# Editing a minibinder against CcmA

The starting design is an 85-residue minibinder that lies against its target strand to strand. The target is cell shape determination protein CcmA from Desulfuribacillus.

Target sequence: MFKKAAQRVDKVDTVVGPGTEFEGSIKATGIVRIDGKLKGSIETTGDIIIGDQGEVTADVDASNITIAGKIRGNISVKDKTTILQKGVVEGDIDTKSIVIEEGATFKGKCVMGEERKHSSNNQNNQNNKGGKSKAS

Starting binder sequence: SLKKKFEEFEIEAIGPKVYLEFENVESLTVEIVVTETPNGGYDVDLYFYDAEKDEEVGPNIEFRLRSKESVRKALKQLIKALEEQ

Predicted structure:
């Protein structure tokens, strides 16, 4: 008798596997991996990974996102968006940086920063560009 | 003014189209850096600044390209977009 499996536990917080169709909202604090079909929304303080079999129709909010599959919706990430060679994105992306591999498809707008209104301005406490101490 | 220069630009020969919007930008400056990667690919990085406000604006954009030809096409499209100021 031997133990199997234990060595594959890296940082698995939430997984929608291939063959799963999910409709609803995911709210998490870690890594969310989508390898199946999801419709709705995803919000995490961690990262989102859309695998090459993933098909997501959702608005998403995360720290980083890596897209190898298909996503349609608005993407709001705090740091980096990466669209891999076979990735397909339709919708607007709000991100600090975006990496696009040759072969990727992206249709939509890419913006950065406070333009994404979180809660009706929240009274512009971020007028000073939040994370950047600029001299406006 | 450069503020509209990158509201829309396309790299049709290489893949994705990227449409940029800049708000509250008085004087847009774009820096383009081409780097050959260790595995023989190429990165074309775009950095956007507001020269009047001395601050970074817009997202940093990196295209990861596989050939010198793809780089030349990307630069041609970028230069064309800048020249239409």
């Amino acid at each position: 008798m031997f133990k199997k499996a234990a060595q594959r536990v890296d940082k698995v917080d939430t997984v929608v596997g291939p063959g799963t169709e999910f409709e609803g909202s995911i709210k998490a604090t870690g890594i969310v991996r989508i390898d199946g079909k999801l419709k709705g929304s995803i919000e995490t303080t961690g990262d989102i990974i859309i695998g090459d079999q993933g098909e997501v129709t959702a608005d998403v909010d995360a720290s980083n996102i890596t897209i190898a599959g298909k996503i349609r919706g608005n993407i709001s990430v705090k740091d980096k968006t990466t669209i891999l060679q076979k990735g397909v994105v339709e919708g607007d992306i709000d991100t600090k940086s975006i990496v696009i591999e040759e072969g990727a498809t992206f249709k939509g707008k890419c913006v950065m920063g406070e333009e994404r209104k979180h809660s009706s301005n929240n009274q512009n406490n971020q007028n000073n560009k939040g994370g950047k101490s600029k001299a406006s | 003014s450069l503020k509209k220069k990158f509201e829309e630009f396309e790299i049709e020969a290489i893949g994705p189209k990227v449409y940029l919007e800049f708000e509250n930008v008085e004087s847009l400056t774009v820096e383009i850096v081409v780097t050959e990667t260790p595995n023989g690919g190429y990165d074309v990085d775009l950095y956007f600044y507001d020269a009047e406000k001395d601050e970074e604006v817009g997202p940093n954009i990196e295209f990861r390209l596989r050939s010198k030809e793809s780089v030349r096409k990307a630069l041609k499209q970028l230069i064309k977009a800048l020249e239409e100021q």

Every structure and outcome here is a prediction, with no measured affinity behind it.

The binder's sixth strand pairs with the target through backbone hydrogen bonds, running from binder Asn60, Glu62 and Arg64 to the target stretch between Lys96 and Glu102. Binder Ile61 and Phe63 rest on target Ile98 and Ile100, and binder Pro59, in the preceding loop, meets target Cys110, Val111 and Met112. The binder's second strand forms further backbone bonds with target Phe106 and Cys110. Each candidate is made from the running best, initially this design, and compared with it.

## 1. E21F

Binder Glu21, in the second strand, lies against target Lys109 and forms a salt bridge with it. What happens when phenylalanine takes its place?

Result: Predicted affinity is about the same, and the starting design stays. The pose shifts, Phe21 only grazes target Lys109, Cys110 and Val111, and binder Arg64 nears the similarly charged target Lys80. The salt bridge appears dispensable in this setting.

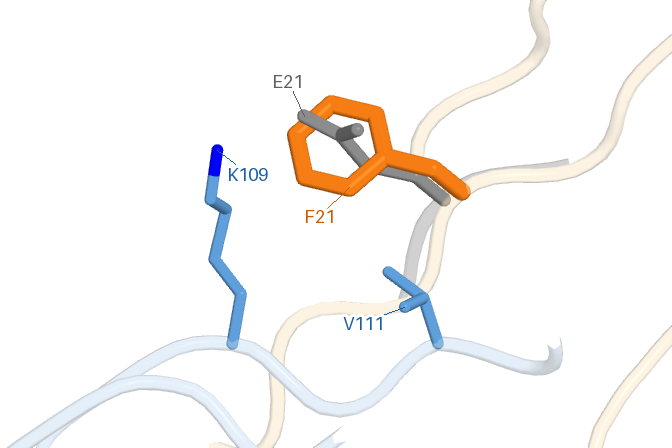
E21F beside target Lys109 and Val111, with the old binder laid onto the new pose, the old side chain gray, the new one orange and target residues blue. These views use one predicted model apiece and draw its polar contacts as dashes; the text goes by what most predictions agree on, which may be fewer bonds.

## 2. E23I

Binder Glu23 sits in a loop without lasting target contact. How does hydrophobic isoleucine fare there?

Result: Computed binding is essentially unchanged, so the edit is dropped. Ile23 finds no steady partner either, which probably explains the indifference. The pose shifts, again bringing binder Arg64 near target Lys80.

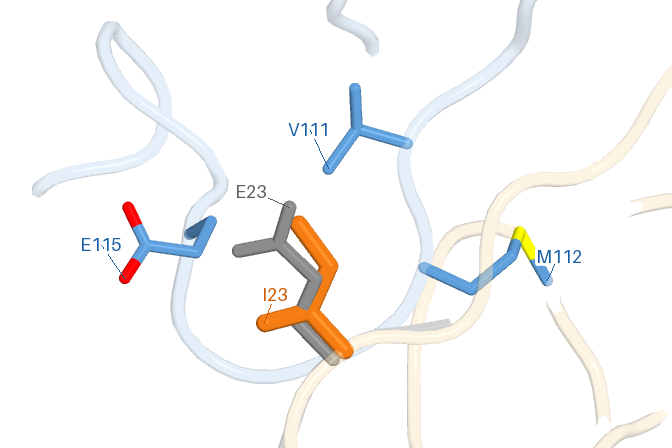
E23I with target Val111, Met112 and Glu115, the old binder overlaid on the new pose.

## 3. N60R

Binder Asn60, in the sixth strand, makes backbone hydrogen bonds with target Lys96 and Ile98 and touches Ser97. What does a longer, positively charged arginine do?

Result: Predicted affinity is higher, and N60R joins the running best. Arg60 preserves those contacts and also reaches target His118. As the pose shifts, binder Glu56 meets that histidine too, while binder Glu21 gains a backbone bond to target Cys110 and contact with Val111. Arginine's reach plausibly helps draw the target's His118 loop into the interface without disturbing the strand pairing.

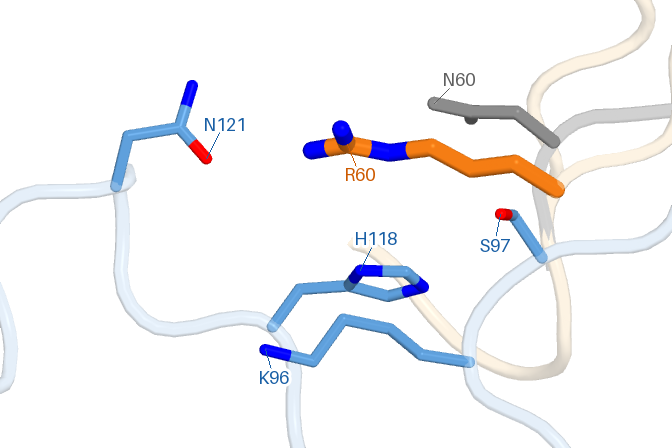
N60R with target Lys96, Ser97, His118 and Asn121.

## 4. E56P

Binder Glu56, in the fifth strand, now rests against target His118. What follows from putting proline here?

Result: Computed binding goes down sharply. Pro56 has no steady target contact, and the pose shifts. Binder Tyr19 and Glu21 lose their backbone bonds to target Cys110, and Tyr19 leaves target Lys109. Besides giving up the histidine contact, proline may distort the strand, since it restricts the backbone and lacks an amide hydrogen.

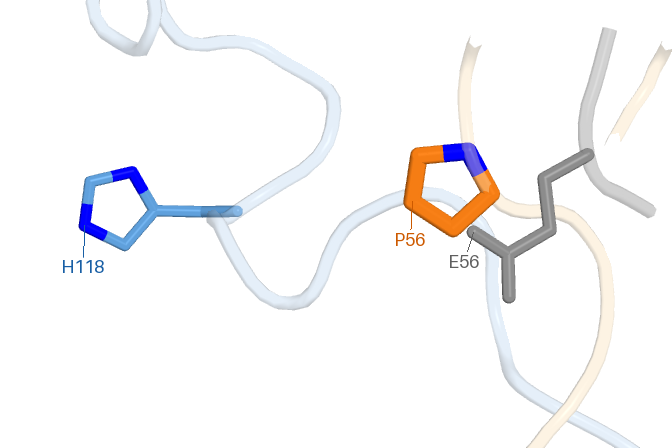
E56P with target His118.

## 5. P16F

Binder Pro16, in the second strand, touches target Ala104 and Thr105 in the running best. Does a phenylalanine ring change the prediction?

Result: The edit is computed to be roughly neutral and is not kept. Phe16 leans on target Ile100 instead. Binder Lys17 gains a backbone bond with target Phe106, while binder Glu21 loses its bond to target Cys110 and its contact with Val111. These gains and losses may cancel.

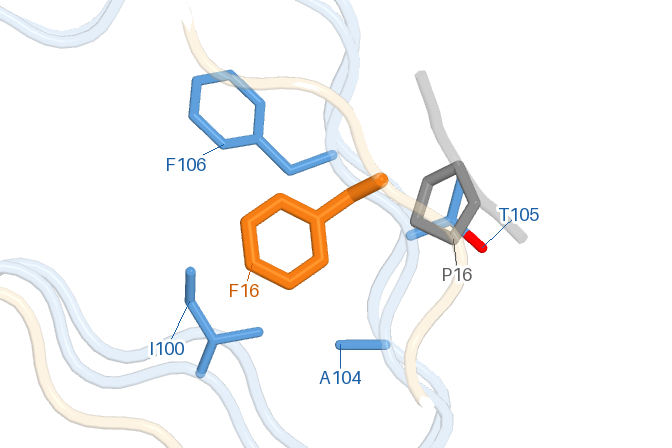
P16F among target Ile100, Ala104, Thr105 and Phe106.

## 6. E21Q

Binder Glu21 has a salt bridge to target Lys109, contact with Val111 and a backbone bond to Cys110. What if it becomes glutamine, similar in shape but uncharged?

Result: Predicted affinity is lower. The pose shifts and Gln21 merely brushes those residues. Lost charge attraction may contribute, but E21F also removes the charge at no evident cost. That candidate lacks Arg60, so the glutamate may matter more in the present pose, or phenylalanine may compensate in a way glutamine cannot.

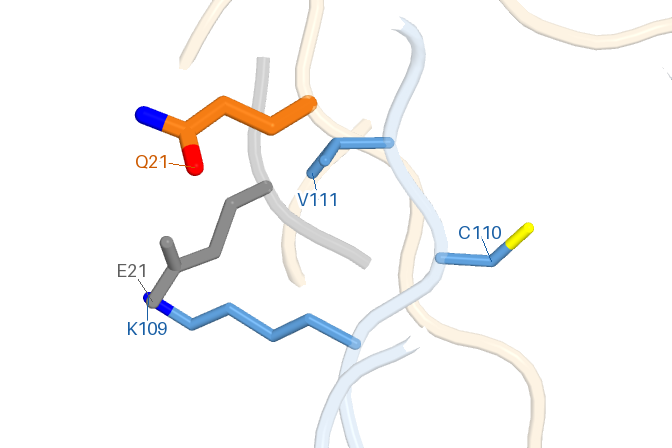
E21Q with target Lys109, Cys110 and Val111.

## 7. P59M

Binder Pro59 nestles against target Cys110, Val111 and Met112 from the loop before the sixth strand. How does flexible methionine compare?

Result: This edit is expected to reduce affinity greatly. In a shifted pose, Met59 contacts target Thr95, Ile98 and Cys110. Binder Val18 comes off target Phe106, and binder Glu21 loses its hold on target Cys110 and Val111. Proline's compact, rigid ring probably sets a loop shape that hydrophobicity alone cannot supply.

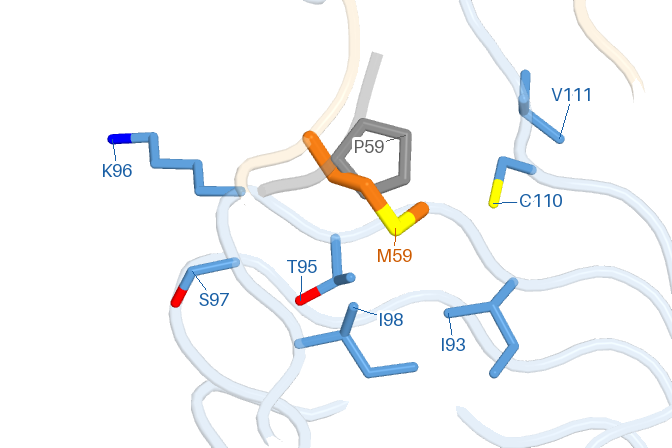
P59M with target residues including Thr95, Ile98, Cys110 and Val111, the old binder overlaid on the new pose.

## 8. R60H

Binder Arg60 touches target Ser97 and His118 while its backbone pairs with Lys96 and Ile98. What is the effect of histidine?

Result: Computed binding goes down. His60 retains the pairing and the Ser97 contact but no longer reaches target His118. Binder Gly58 loses its backbone hydrogen bond to that residue, and binder Glu21 its links to target Cys110 and Val111. A shorter, mostly neutral side chain seems less able to hold the target loop.

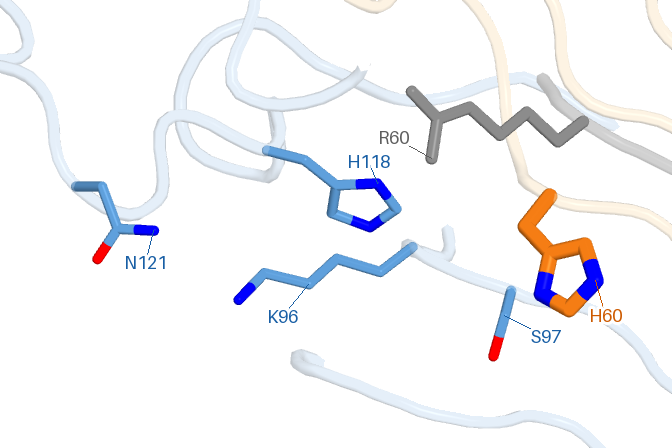
R60H with target Lys96, Ser97, His118 and Asn121.

## 9. L65F

Binder Leu65 ends the sixth strand, against target Glu102. How does the larger phenylalanine do here?

Result: The swap is computed to be unfavorable. Phe65 still touches target Glu102, and binder Tyr19 gains contact with target Gly108, but binder Arg66 loses a hydrogen bond to the backbone of target Glu102. The ring may fit this spot less well than leucine and unsettle its neighbor.

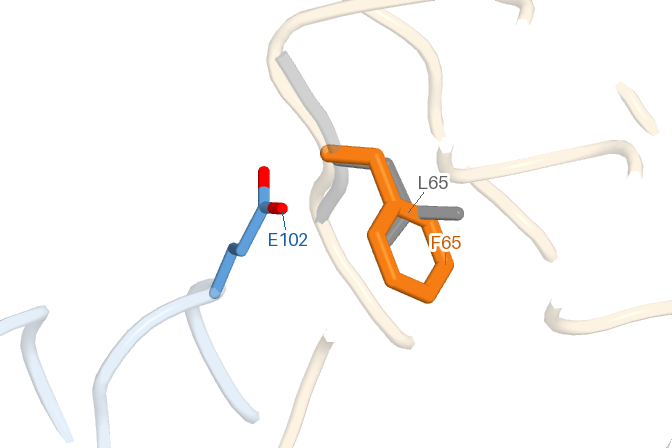
L65F beside target Glu102, the old binder overlaid on the new pose.

## 10. E23R

In the running best, binder Glu23 lies near target Glu114, another negative charge. What comes of reversing the binder's charge with arginine?

Result: Predicted affinity hardly moves, and the running best stands. Arg23 only skims target Met112, Gly113 and Glu114, forming no steady salt bridge, while binder Glu21 loses its Cys110 bond and Val111 contact on the target. Together with E23I, this suggests that the loop position is too peripheral for its charge to count for much.

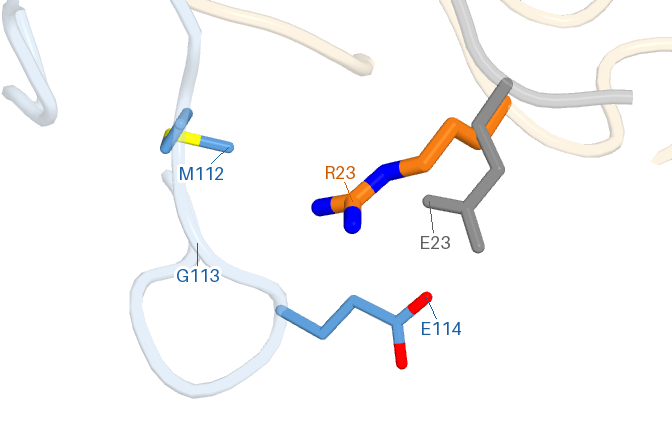
E23R with target Met112, Gly113 and Glu114.

## 11. E56Y

Binder Glu56 contacts the ring of target His118. What happens with aromatic tyrosine in its place?

Result: This candidate has lower predicted affinity. Tyr56 finds no lasting partner, and the pose shifts. Binder Pro16 leaves target Thr105, and binder Tyr19 loses both its contact with target Lys109 and its backbone bond to Cys110. Tyrosine generally suits strands, so the missing histidine contact is a likelier cause than backbone strain.

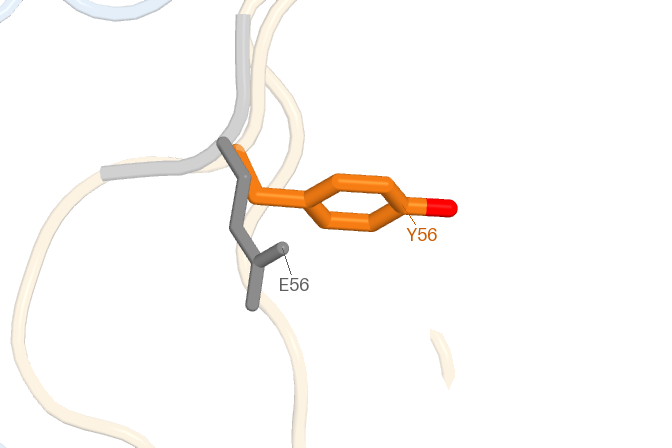
E56Y with the old binder overlaid on the new pose and no target residue near enough to draw.

## 12. R60Y

Binder Arg60 spans target Ser97 and His118 from its place in the paired strand. How does tyrosine compare?

Result: Computed binding falls steeply. Tyr60 keeps the backbone bonds and target Ser97 but misses His118. The pose shifts, binder Glu56 also parts from that histidine, and binder Glu21 loses its links to target Cys110 and Val111. Of the residues tried here, only arginine engages target His118, suggesting a need for its length, flexibility or charge.

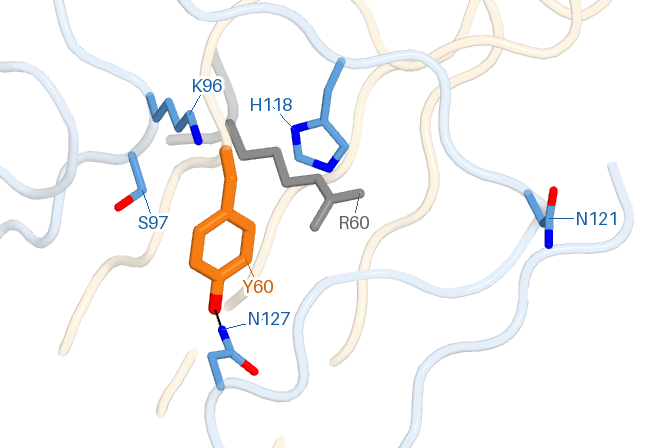
R60Y with target Lys96, Ser97, His118, Asn121 and Asn127.

## 13. E56L

Binder Glu56 presents an acidic side chain to target His118. What does leucine, comparable in size but nonpolar, do?

Result: Leucine is expected to reduce affinity. It makes only glancing contact with target Met112 in a shifted pose. Binder Gly58 loses its bond to target His118, and binder Glu21 its links to target Cys110 and Val111. Every replacement tried at position 56 forfeits the histidine contact, so glutamate's polarity or charge probably suits that partner.

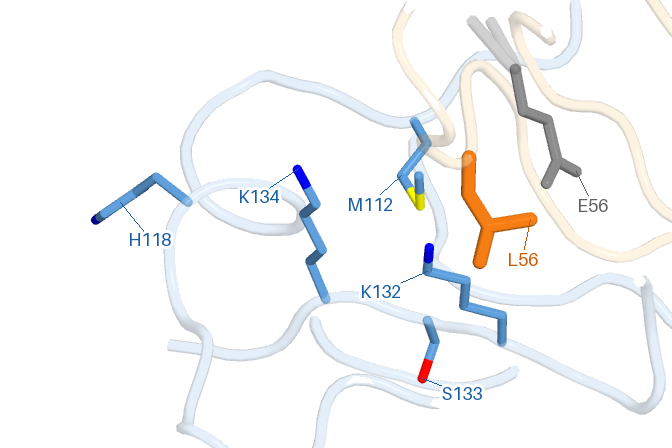
E56L with target Met112, His118, Lys132, Ser133 and Lys134.

## 14. P16I

Binder Pro16 sits against target Ala104 and Thr105. How does branched, aliphatic isoleucine fare in this strand?

Result: Computed binding goes up, and the running best now carries P16I with N60R. Ile16 touches only target Ala104, and binder Glu21 loses its backbone bond to target Cys110, so the contacts do not explain the gain. One possibility is that beta-branched isoleucine supports the strand better than proline or phenylalanine.

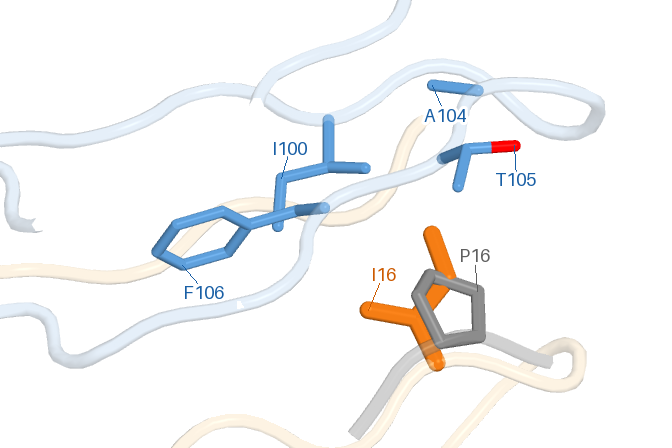
P16I with target Ile100, Ala104, Thr105 and Phe106, the old binder overlaid on the new pose.

## 15. L65R

Binder Leu65 lies against negatively charged target Glu102. What follows from offering it a positive arginine?

Result: Predicted affinity is far lower. The complex cannot be placed reliably, leaving no trustworthy contacts to interpret. Taken with L65F, this hints that leucine's size and nonpolar shape matter, perhaps for the binder's own fold. A nearby opposite charge does not guarantee a salt bridge.

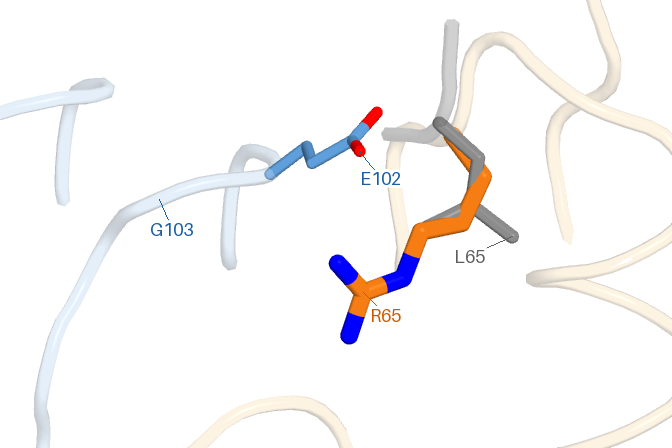
L65R with target Glu102 and Gly103.

## 16. K4R

Binder Lys4, in a loop near the amino terminus, has no regular contact with the target. Does arginine make a difference?

Result: Computed binding stays about level, and Lys4 is retained. Arg4 likewise has no steady partner, although binder Tyr47 picks up contact with target Lys132. Keeping the same charge away from the interface presumably disturbs little.

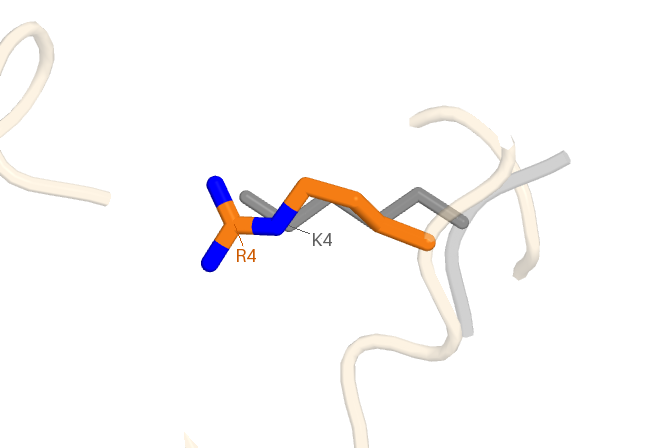
K4R, with no target residue near enough to draw.

## 17. G58I

Binder Gly58, in the loop beside Pro59, hydrogen-bonds through its backbone to target His118. What happens when it gains an isoleucine side chain?

Result: The edit is computed to be strongly unfavorable. Ile58 loses that bond and scarcely reaches target Cys110 and Met112. The shifted pose brings binder Ile14 to target Glu102 and binder Pro59 to target Thr95, but separates binder Ile16 from target Ala104 and breaks binder Tyr19's links to target Lys109 and Cys110. The loop probably needs glycine's small size or backbone freedom.

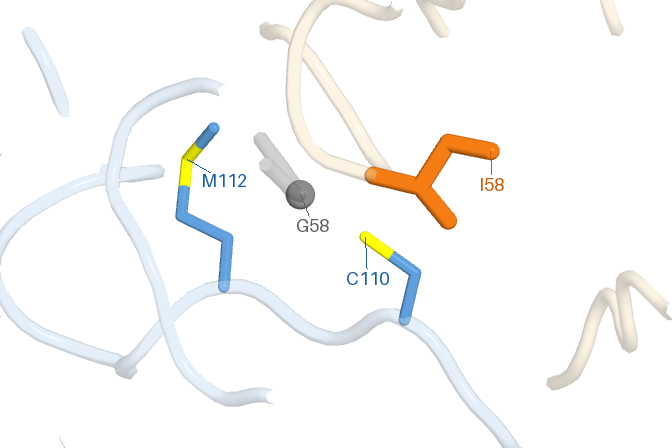
G58I with target Cys110 and Met112.

## 18. P59Y

Binder Pro59 fits against target Cys110, Val111 and Met112. How does the broader ring of tyrosine compare?

Result: A large drop in affinity is predicted. Tyr59 lies against target Lys96, Met112 and Gly113 as the pose shifts. Binder Glu56 and Gly58 both lose target His118, and binder Glu21 leaves target Val111. As with methionine, a larger residue seems unable to occupy proline's seat.

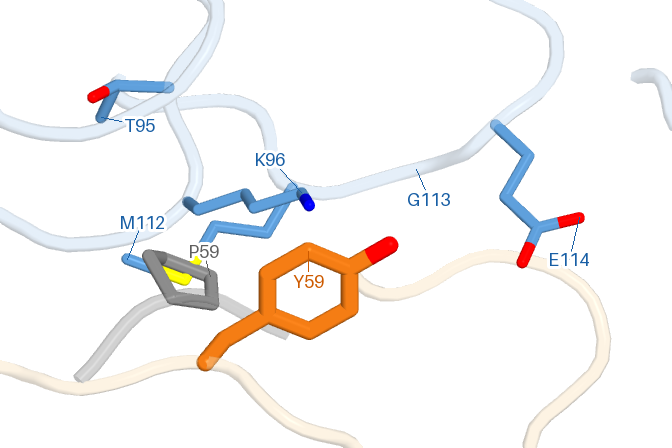
P59Y with target Thr95, Lys96, Met112, Gly113 and Glu114, the old binder overlaid on the new pose.

## 19. P59E

Binder Pro59's partners, target Cys110, Val111 and Met112, are largely nonpolar. What does charged glutamate do at this position?

Result: Computed binding goes down markedly, and the binder adopts a different pose. Glu59 contacts target Lys96, Met112 and Gly113, hydrogen-bonding to the Gly113 backbone. Nonpolar, aromatic and acidic replacements all fare poorly and all lose target Val111, which points to proline's shape as the likely requirement.

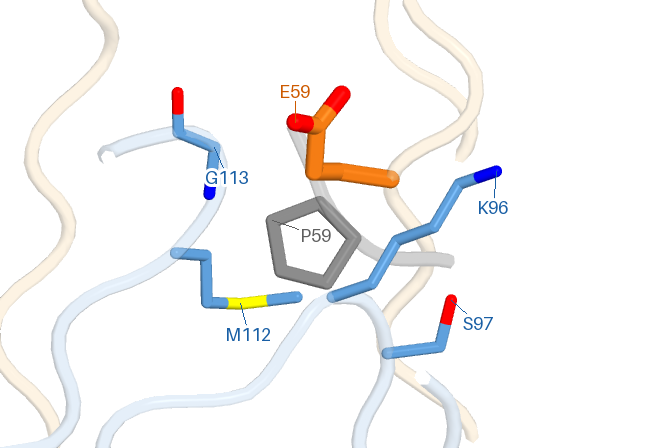
P59E with target Lys96, Ser97, Met112 and Gly113, the old binder overlaid on the new pose.

## The resulting design and what the target wants

The best design overall carries N60R and P16I. Its predicted affinity is far higher than the starting design's, and its interface is modelled with confidence.

Final binder sequence: SLKKKFEEFEIEAIGIKVYLEFENVESLTVEIVVTETPNGGYDVDLYFYDAEKDEEVGPRIEFRLRSKESVRKALKQLIKALEEQ

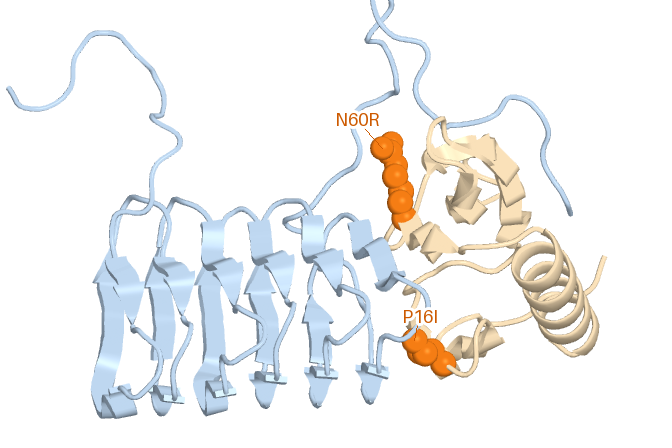
The whole final complex, with the target pale blue, the binder pale orange and the side chains changed by P16I and N60R as orange spheres.

The predictions favor a binder whose strand at positions 60 to 65 pairs with target Lys96 through Glu102. Hydrophobic binder Ile61 and Phe63 cover target Ile98 and Ile100, while binder Arg66 and Ser70 hydrogen-bond to target Glu102, though no candidate tests these residues. In the second strand, binder Val18 meets target Phe106 and binder Tyr19 pairs with target Cys110. Isoleucine is the preferred residue tried at binder position 16, and glutamate is favored over glutamine at 21, facing target Lys109.

Around target Cys110 to Met112 and His118, the predictions favor an acidic Glu56, a small Gly58, a rigid Pro59 and a long, positive Arg60 on the binder. They also favor leucine at 65. They argue against proline or hydrophobic replacements at 56, added bulk at 58 or 59, aromatic rings at 60, and phenylalanine or arginine at 65. The edits tried at the outlying binder positions 4 and 23 leave predicted affinity much as it is.